A nanobody redesigned against a DUF4440 domain-containing protein from Lysobacter enzymogenes

The target is a DUF4440 domain-containing protein from Lysobacter enzymogenes, and the chain modelled here may be one domain of it.

Target sequence: MNPTDPFFCEIVDTLAEIEYWLSGRAGNDALAPLLARFADAFSMISLSGDALDRAQIERFFRAGFGARPGLRIAIDEVRPLCAWDGGAALAYREIQTHGAGEPDVRRSTVVFERDDAGRIRWLRLHETAATP

The binder is a nanobody of 120 residues, numbered sequentially along the chain shown.

Starting design: DVQLVESGGGLVQPGGSLRLSCAASGDVFRINLMGWYRQAPGKQRELVATISINGLIYYADSVKGRFTISRDNAKNTVYLQMNSLRPEDTAVYYCNAAGLVDLFEVEDYWGQGTLVTVSS

Co-folded model of the target and the binder:
Amino acid sequence: MNPTDPFFCEIVDTLAEIEYWLSGRAGNDALAPLLARFADAFSMISLSGDALDRAQIERFFRAGFGARPGLRIAIDEVRPLCAWDGGAALAYREIQTHGAGEPDVRRSTVVFERDDAGRIRWLRLHETAATP
Amino acid sequence: DVQLVESGGGLVQPGGSLRLSCAASGDVFRINLMGWYRQAPGKQRELVATISINGLIYYADSVKGRFTISRDNAKNTVYLQMNSLRPEDTAVYYCNAAGLVDLFEVEDYWGQGTLVTVSS
């Protein structure tokens, strides 16, 4: 995928901010901008199959500051699935590592929306565990 | 498992102060976030304040400037200093402790609650 594509950049930027937050490398003022990336109507299906809404994601980030020292998040296999005037859907693979441990791999489908200012917001996320 | 023991509730006049404490014991290594919720009669439980092990603090708008949360990590204890109390602060206050189980999953522990009554 083109590395200047705005949806690709949004995935990369959001996961980098999540990595910094969970590993404790973010500043105290990083939470509000991170949460602003998610639409008010955001929802997801987690690896356990649980349905989570935006309030639960906020709870997760508040509970998780610095909870994963050494966390690194990488992505690859980013594929556009479809696009329209108000958003897009993409798939990607996410690889998480914690120091010397075995990587955790997941495959995700994300739906983005654009707000009136053209800002890209995460609307829906579905994650599934994958083998490395 | 994690056990939470709360103390410090009671009756106070409007404008008064109370200090709540909550000590965690057991598998305390599971805990990253501690804080307080409250529930008034007939209302839903609402977040009051939280503090992470790294010192990141959040307050609900209704309590900003009046309540102060603090934490002693060596004792696994969280405190809520409640100043300028109003009748609308009357509620059962619940200690909460939380940690992550997996990405996007939270494990919560709750105290039994301590009653705060603000009335003349």

Nothing here has been measured: the structures are models, and each reported effect comes from how a structure prediction model rates the interface.

In the starting design, CDR3 carries most of the contact. Its Phe104 is buried among the target's Met44, Ile57, Phe60, Phe61 and Glu127, while Leu100, Leu103 and Val106 all rest against the target's Phe60. Around this greasy centre lie polar contacts: the binder's Asp108 forms a salt bridge with the target's Arg59, which also takes hydrogen bonds from the side chains of Tyr37 and Asn96, and Glu105 hydrogen-bonds to the target's Ser46 and Ser48. CDR1 and CDR2 cover the neighbouring helix and loop, with Asn32 hydrogen-bonded to the backbone of the target's Ala63 and Phe65, and Leu56 set against its Trp21, Asn28 and Phe65.

The first variant, L33A/L100F, changes one residue in CDR1 and one in CDR3. It underperforms the working design in silico, which therefore stays as it is. Leu33 had rested on the target's Ala63, and Leu100 had nestled among Phe60, Ala63, Gly64, Ala67 and Arg68. The model gives no trustworthy pose for the variant, so the new contacts are unknown. A likely reason is size, since alanine offers less greasy surface at 33 and phenylalanine is bulkier at 100, but the pair cannot be split.

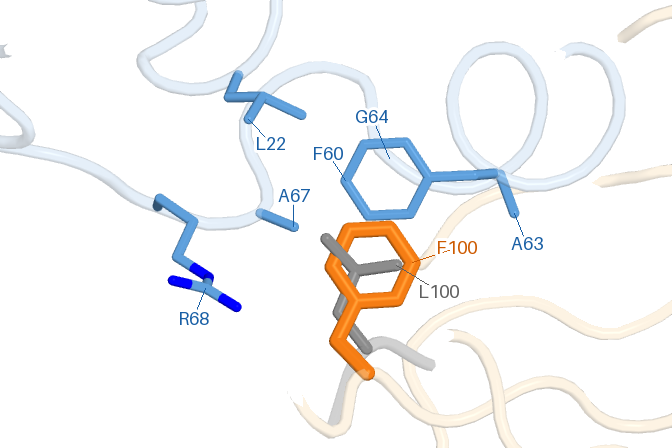
L100F in close-up, with the old side chain in gray, the new one in orange and the target's residues, including Phe60, Ala63 and Arg68, in blue. Throughout, dashed lines are the polar contacts of just the one model drawn; some don't hold up in repeat predictions, and the text doesn't count them.

The variant E105I alters CDR3 alone. It is expected to reduce affinity, and the edit is dropped. Glu105 had hydrogen-bonded to the target's Ser46 and Ser48, although its negative charge also sat near the target's Asp50. Isoleucine would remove that like charge, but its side chain cannot form hydrogen bonds, which probably costs more. The variant's own pose is too uncertain to show what replaces them.

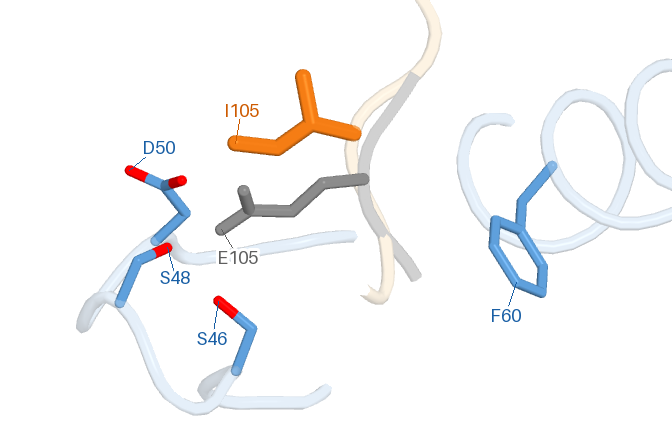
E105I in close-up, with the target's Ser46, Ser48 and Asp50.

With L33Y, the edit returns to CDR1. Predicted binding diminishes by a large margin, and the working design keeps its leucine. That leucine had sat against the target's Ala63. Tyrosine is much larger and carries a polar hydroxyl, so it may simply not fit there, though without a reliable pose this remains a guess.

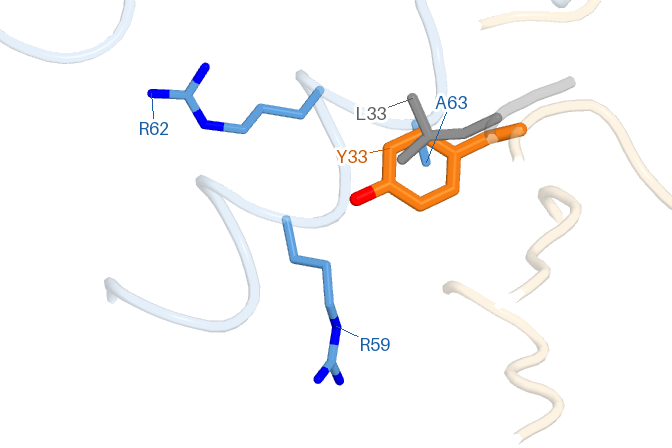
L33Y in close-up, with the target's Arg59, Arg62 and Ala63.

The variant Y58T/N96I pairs an edit in CDR2 with one in CDR3. The modelled interaction gets weaker, and neither edit is kept. Tyr58 had lain against the target's Arg62, and Asn96 had hydrogen-bonded to Arg59. Threonine has no ring to lay on Arg62, and isoleucine cannot make the hydrogen bond; either loss could matter, and again the variant has no dependable pose.

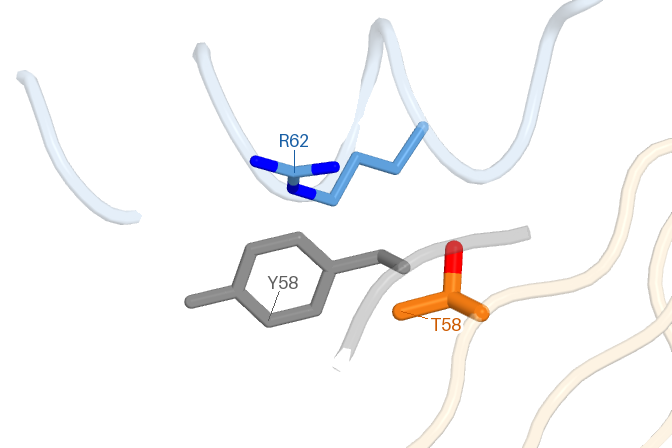
Y58T in close-up, with the target's Arg62.

The variant L56V/N96R also joins CDR2 to CDR3. It underperforms the working design heavily in silico and is set aside. Leu56 had filled a spot between the target's Trp21, Asn28 and Phe65, while Asn96 had hydrogen-bonded to Arg59. Arginine at 96 would probably place one positive charge near another, and valine is smaller than leucine. The model does not settle on a pose, and the two effects remain entangled.

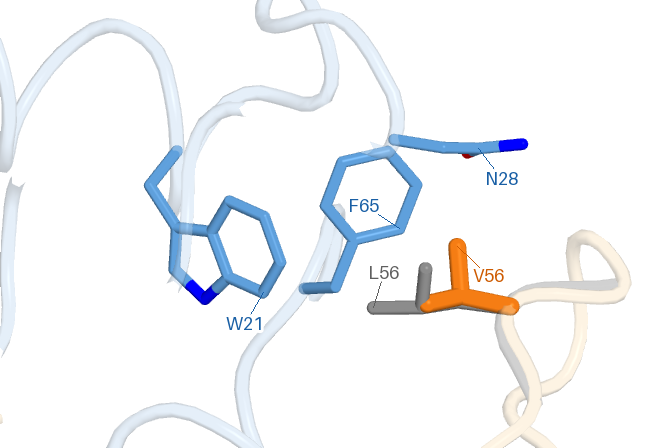
L56V in close-up, the variant laid onto the earlier design's pose, with the target's Trp21, Asn28 and Phe65.

The variant L33E/L103W edits CDR1 and CDR3 together. It is predicted to boost binding, and both edits enter the working design. Glu33 still touches the target's Ala63, as leucine did, but now also forms a salt bridge with Arg59. Trp103 leaves Phe60 and reaches instead to the target's Ile18, Leu22, Ile73, Gln96 and Arg106. The new pairing of opposite charges at Arg59 is a plausible contributor, but so is the wider reach of tryptophan, and this variant does not separate them.

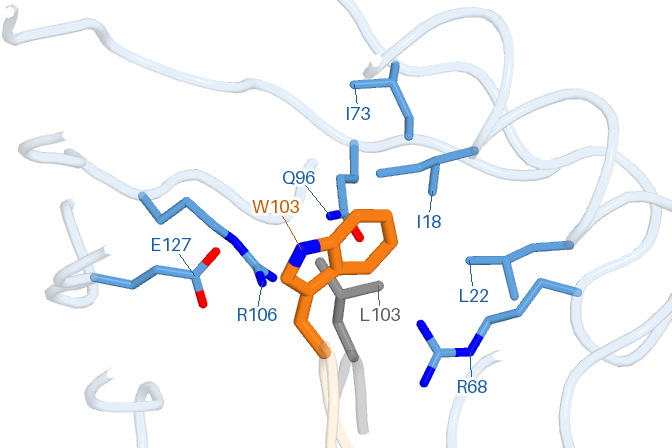
L103W in close-up, with the target's Ile18, Leu22, Ile73, Gln96 and Arg106.

The variant E33Y tests CDR1 again, now with Trp103 present. It is expected to reduce affinity greatly, so glutamate stays. Tyrosine has no negative charge to offer the target's Arg59, and its bulk would again have to fit beside Ala63. The model finds no pose worth trusting, so which of these matters more is open.

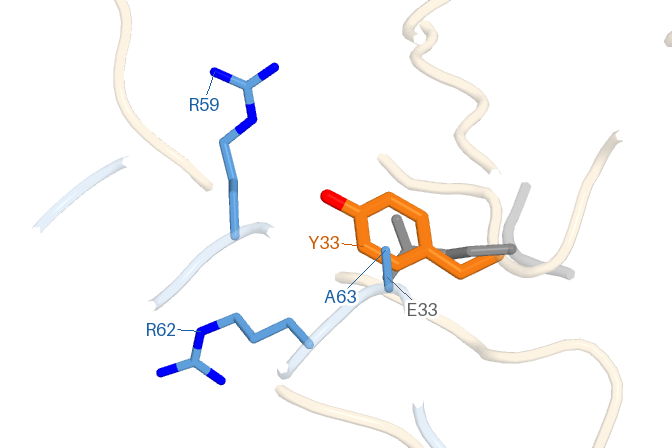
E33Y in close-up, with the target's Arg59, Arg62 and Ala63.

The variant W103L/V106L makes two edits in CDR3, the first restoring the original leucine. It outperforms the working design by a wide margin in silico, and both edits are carried forward. Leu103 moves back onto the target's Phe60, giving up the contacts tryptophan had made. Leu106 touches the same residues as valine did, Arg59, Phe60 and Ala63, with a slightly larger greasy side chain. Elsewhere, the backbones of Leu100 and Val101 now hydrogen-bond to the target's Arg68, and Asp102 forms a salt bridge with Arg106, while Glu33 loses its salt bridge with Arg59. The added contacts along CDR3 may outweigh that loss, but no single edit can claim the gain.

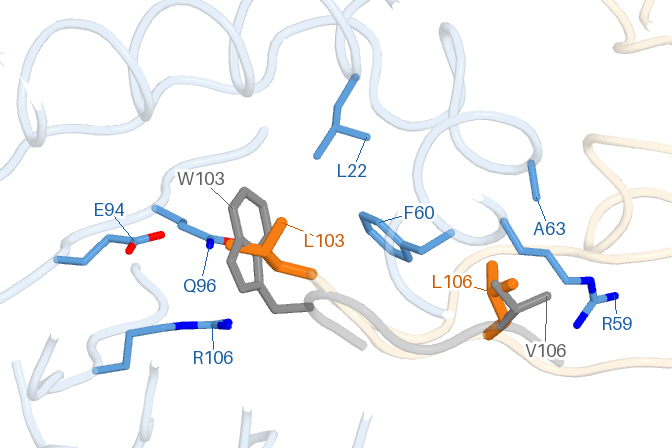
W103L and V106L in close-up, with the target's Arg59, Phe60, Ala63, Gln96 and Arg106.

The variant L100V/F104L trims two greasy CDR3 side chains. The modelled interaction becomes much weaker, and the working design is unchanged. Leu100 had packed against Phe60, Gly64, Ala67 and Arg68 of the target, and Phe104 among Met44, Ile57, Phe60 and Phe61. Both replacements stay hydrophobic but are smaller, so they probably fill these spots less well. There is no firm pose to confirm it, or to say which edit hurts more.

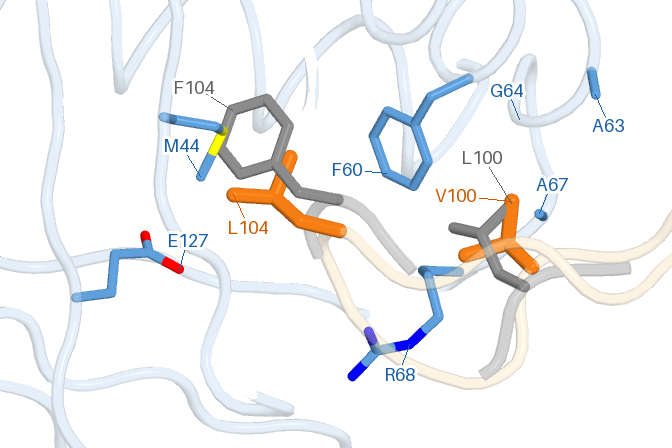
F104L and L100V in close-up, with the target's Met44, Phe60, Ala67 and Arg68.

The variant Y58H is a single edit in CDR2. Its predicted binding is about level with that of the working design, which keeps tyrosine. Histidine rests against the target's Arg62 just as tyrosine did. Both side chains are aromatic rings, which may be why the exchange is neutral.

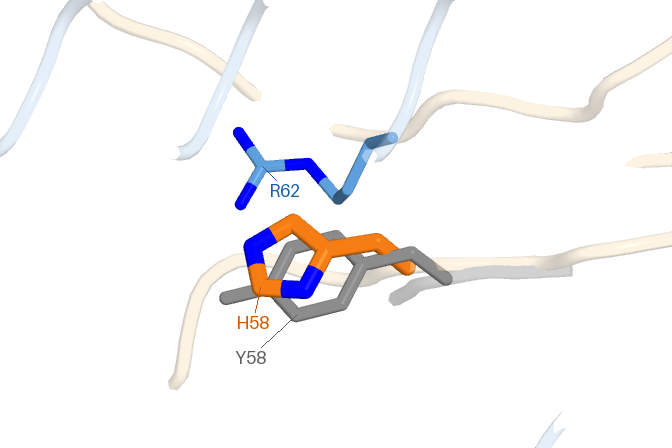
Y58H in close-up, with the target's Arg62.

The variant S52T/D108E makes two conservative edits, in CDR2 and CDR3. In silico it performs much the same as the working design, and it is not adopted. Ser52 only grazes the target's Phe65, and threonine grazes Arg62 and Ala63 as well. Glu108 keeps the salt bridge with Arg59 that Asp108 had made, as expected when the charge is preserved. Glu33 also regains its salt bridge with Arg59, yet no overall gain is predicted.

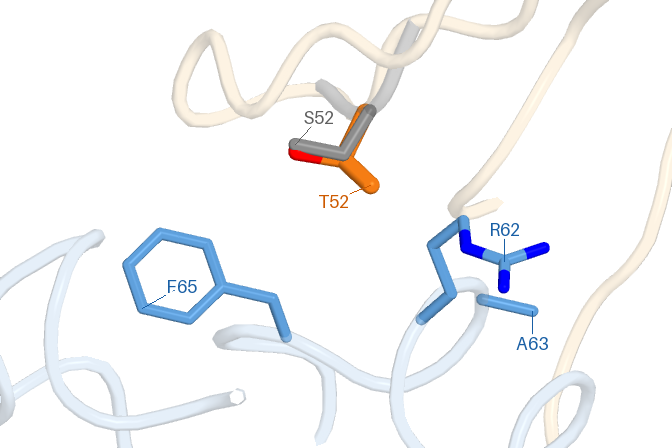
S52T in close-up, with the target's Arg62, Ala63 and Phe65.

The variant L100N/F104S puts polar side chains at two greasy CDR3 positions. It is predicted to diminish binding severely, and the working design stands. The leucine and phenylalanine had covered the target's Phe60 from neighbouring positions, with Phe104 also reaching Met44, Ile57 and Phe61. Asparagine and serine are small and polar, a poor match for such hydrophobic surroundings. The model gives no settled pose, and the edits cannot be judged apart.

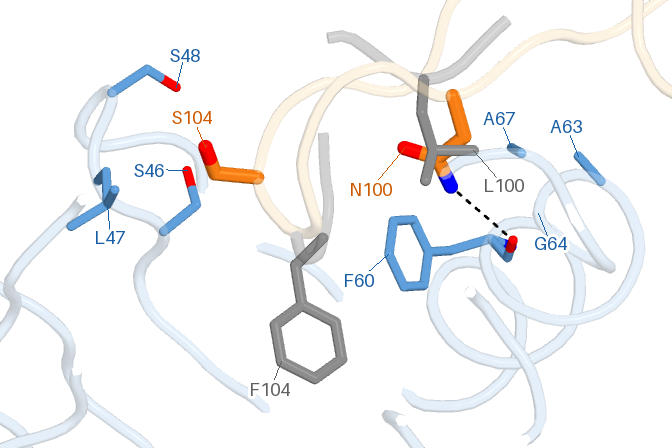
F104S and L100N in close-up, with the target's Ser46, Phe60, Ala63 and Ala67.

The variant E33D/L103F combines CDR1 and CDR3 edits. It is expected to reduce affinity, and both edits are left out. Asp33 still touches the target's Ala63. Phe103 swings from Phe60 to Ile18, Leu22, Ile73 and Gln96, much as tryptophan did. Meanwhile Asn32 loses its hydrogen bond to the backbone of the target's Phe65, and the backbone of Val101 loses its bond to Arg68. Those lost hydrogen bonds may outweigh the new greasy contacts.

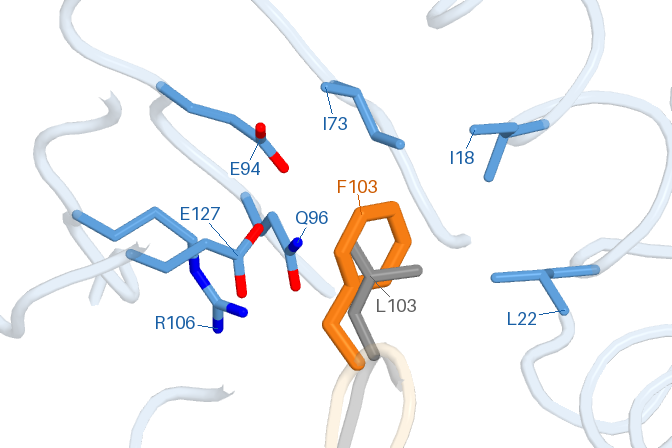
L103F in close-up, with the target's Ile18, Leu22, Ile73 and Gln96.

The variant Y58R changes CDR2 alone. It underperforms the working design by a large margin in silico, and tyrosine remains. The new arginine sits close to the target's Arg62, and the meeting of two positive charges is the likeliest problem. The rest of the interface shifts too. Glu33 regains its salt bridge with Arg59 and the backbone of Asn54 bonds to Asn28, but Tyr37 loses its hydrogen bond to Arg59 and Leu56 its contact with Phe65.

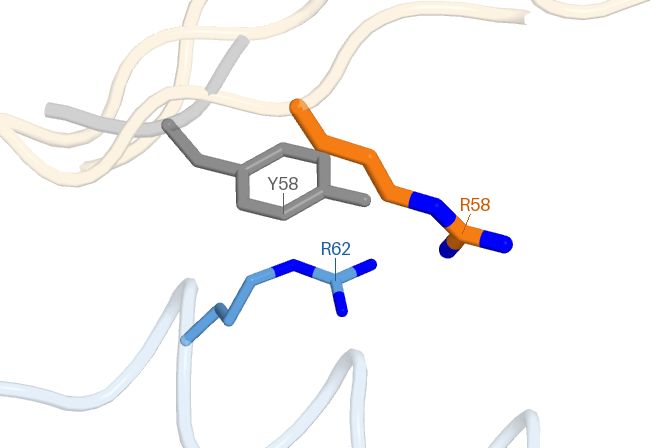
Y58R in close-up, with the target's Arg62.

The variant V101L enlarges a greasy side chain in CDR3. No real change in affinity is expected, and valine is retained. In both versions the contact is a hydrogen bond from the binder's backbone to the target's Arg68. Since the side chain takes no part in that bond, its identity probably matters little here.

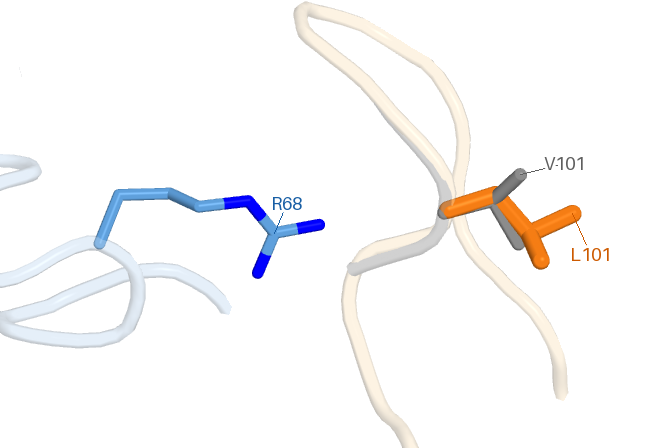
V101L in close-up, with the target's Arg68.

The variant D102S replaces a charged CDR3 residue with a small polar one. It is predicted to boost binding, and serine joins the working design. Asp102 had formed a salt bridge with the target's Arg106 but also sat near the negative Asp104. Serine gives up the first and relieves the second, brushing only lightly against Leu47, Phe60, Arg68, Asp104 and Arg106. The backbone of Leu103 gains a hydrogen bond to Arg106, while Leu100 loses its contact with Gly64. Relief from the like charge may explain the gain, as the salt bridge itself is gone.

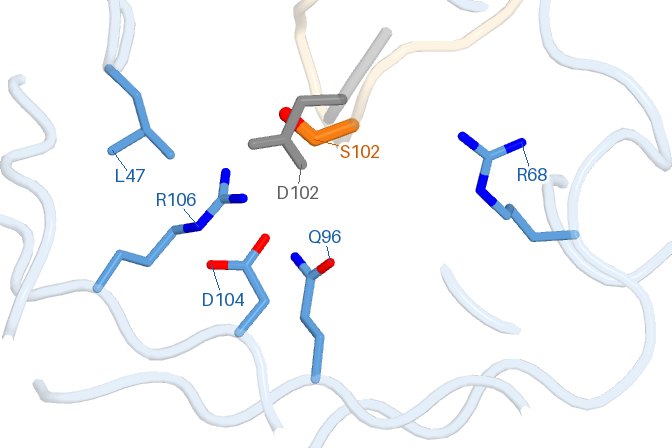
D102S in close-up, with the target's Leu47, Arg68, Asp104 and Arg106.

The variant E33D/L106M edits CDR1 and CDR3. The modelled interaction gets weaker, and the working design is kept. Asp33 still touches the target's Ala63, and Met106 keeps Phe60 and Ala63 while adding Arg59. Leu100 gains Ala63 and Gly64 but no longer packs on Arg68. These contacts do not clearly account for the decline.

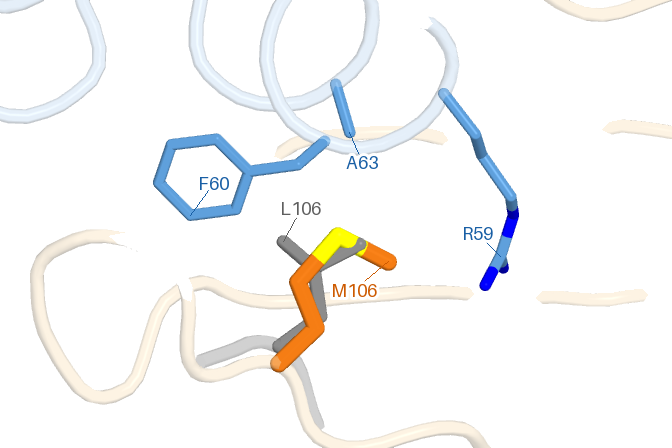
L106M in close-up, with the target's Arg59, Phe60 and Ala63.

The variant L56Y/L100R swaps leucines in CDR2 and CDR3. It is expected to reduce affinity strongly, and both leucines stay. Leu56 had been set among the target's Trp21, Asn28, Arg62 and Phe65, and Leu100 among Phe60, Ala67 and Arg68. Arginine at 100 would probably bring its positive charge close to Arg68. With no reliable pose, the share owed to tyrosine at 56 is unknown.

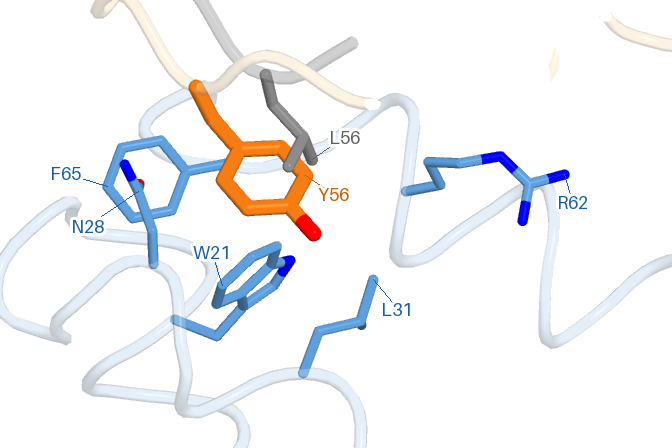
L56Y in close-up, with the target's Trp21, Asn28, Arg62 and Phe65.

The best design overall is therefore the D102S variant, which differs from the start by L33E, D102S and V106L. It is predicted to bind far better than the starting design, through an interface the model places with confidence.

Final design: DVQLVESGGGLVQPGGSLRLSCAASGDVFRINEMGWYRQAPGKQRELVATISINGLIYYADSVKGRFTISRDNAKNTVYLQMNSLRPEDTAVYYCNAAGLVSLFELEDYWGQGTLVTVSS

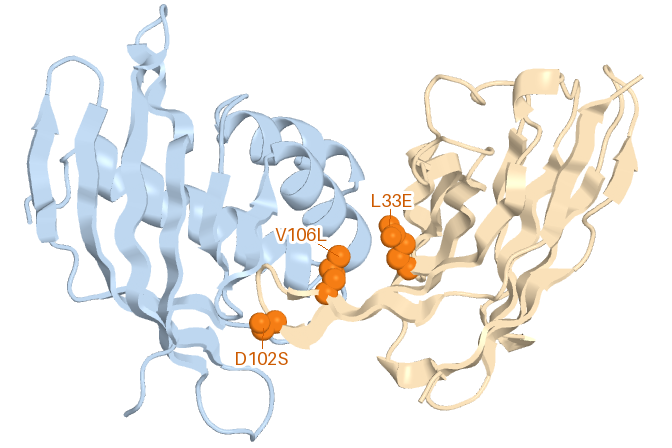
The whole final complex, with the target in pale blue, the binder in pale orange and the side chains that differ from the start as orange spheres.

What the predictions favor against this target is a greasy CDR3 centred on its Phe60, framed by well-placed polar contacts. Positions 100 and 104 seem to need leucine and phenylalanine: every replacement tried there scored worse, though always in pairs. Leucine is also the best choice seen at 103 and 106, with the same caution, since larger side chains at 103 reached other residues without a proven benefit of their own. In CDR2, position 56 appears to want leucine, again judged only from paired edits, and position 58 an aromatic ring against Arg62, where tyrosine and histidine do equally well.

The target's arginines set the charge rules. An acid at 108 suits Arg59, and aspartate or glutamate appears to serve. Asparagine at 96 and glutamate at 105 look worth keeping for their hydrogen bonds. At 33, glutamate is favored and tyrosine is clearly not, though the benefit of glutamate was never isolated, nor does its salt bridge with Arg59 persist in the final model. At 102, small and uncharged serine is preferred to aspartate beside Asp104, while 101 tolerates either valine or leucine. The main things to avoid are added positive charge facing Arg62, and probably facing Arg59 or Arg68 too, and polar or undersized side chains in the greasy centre.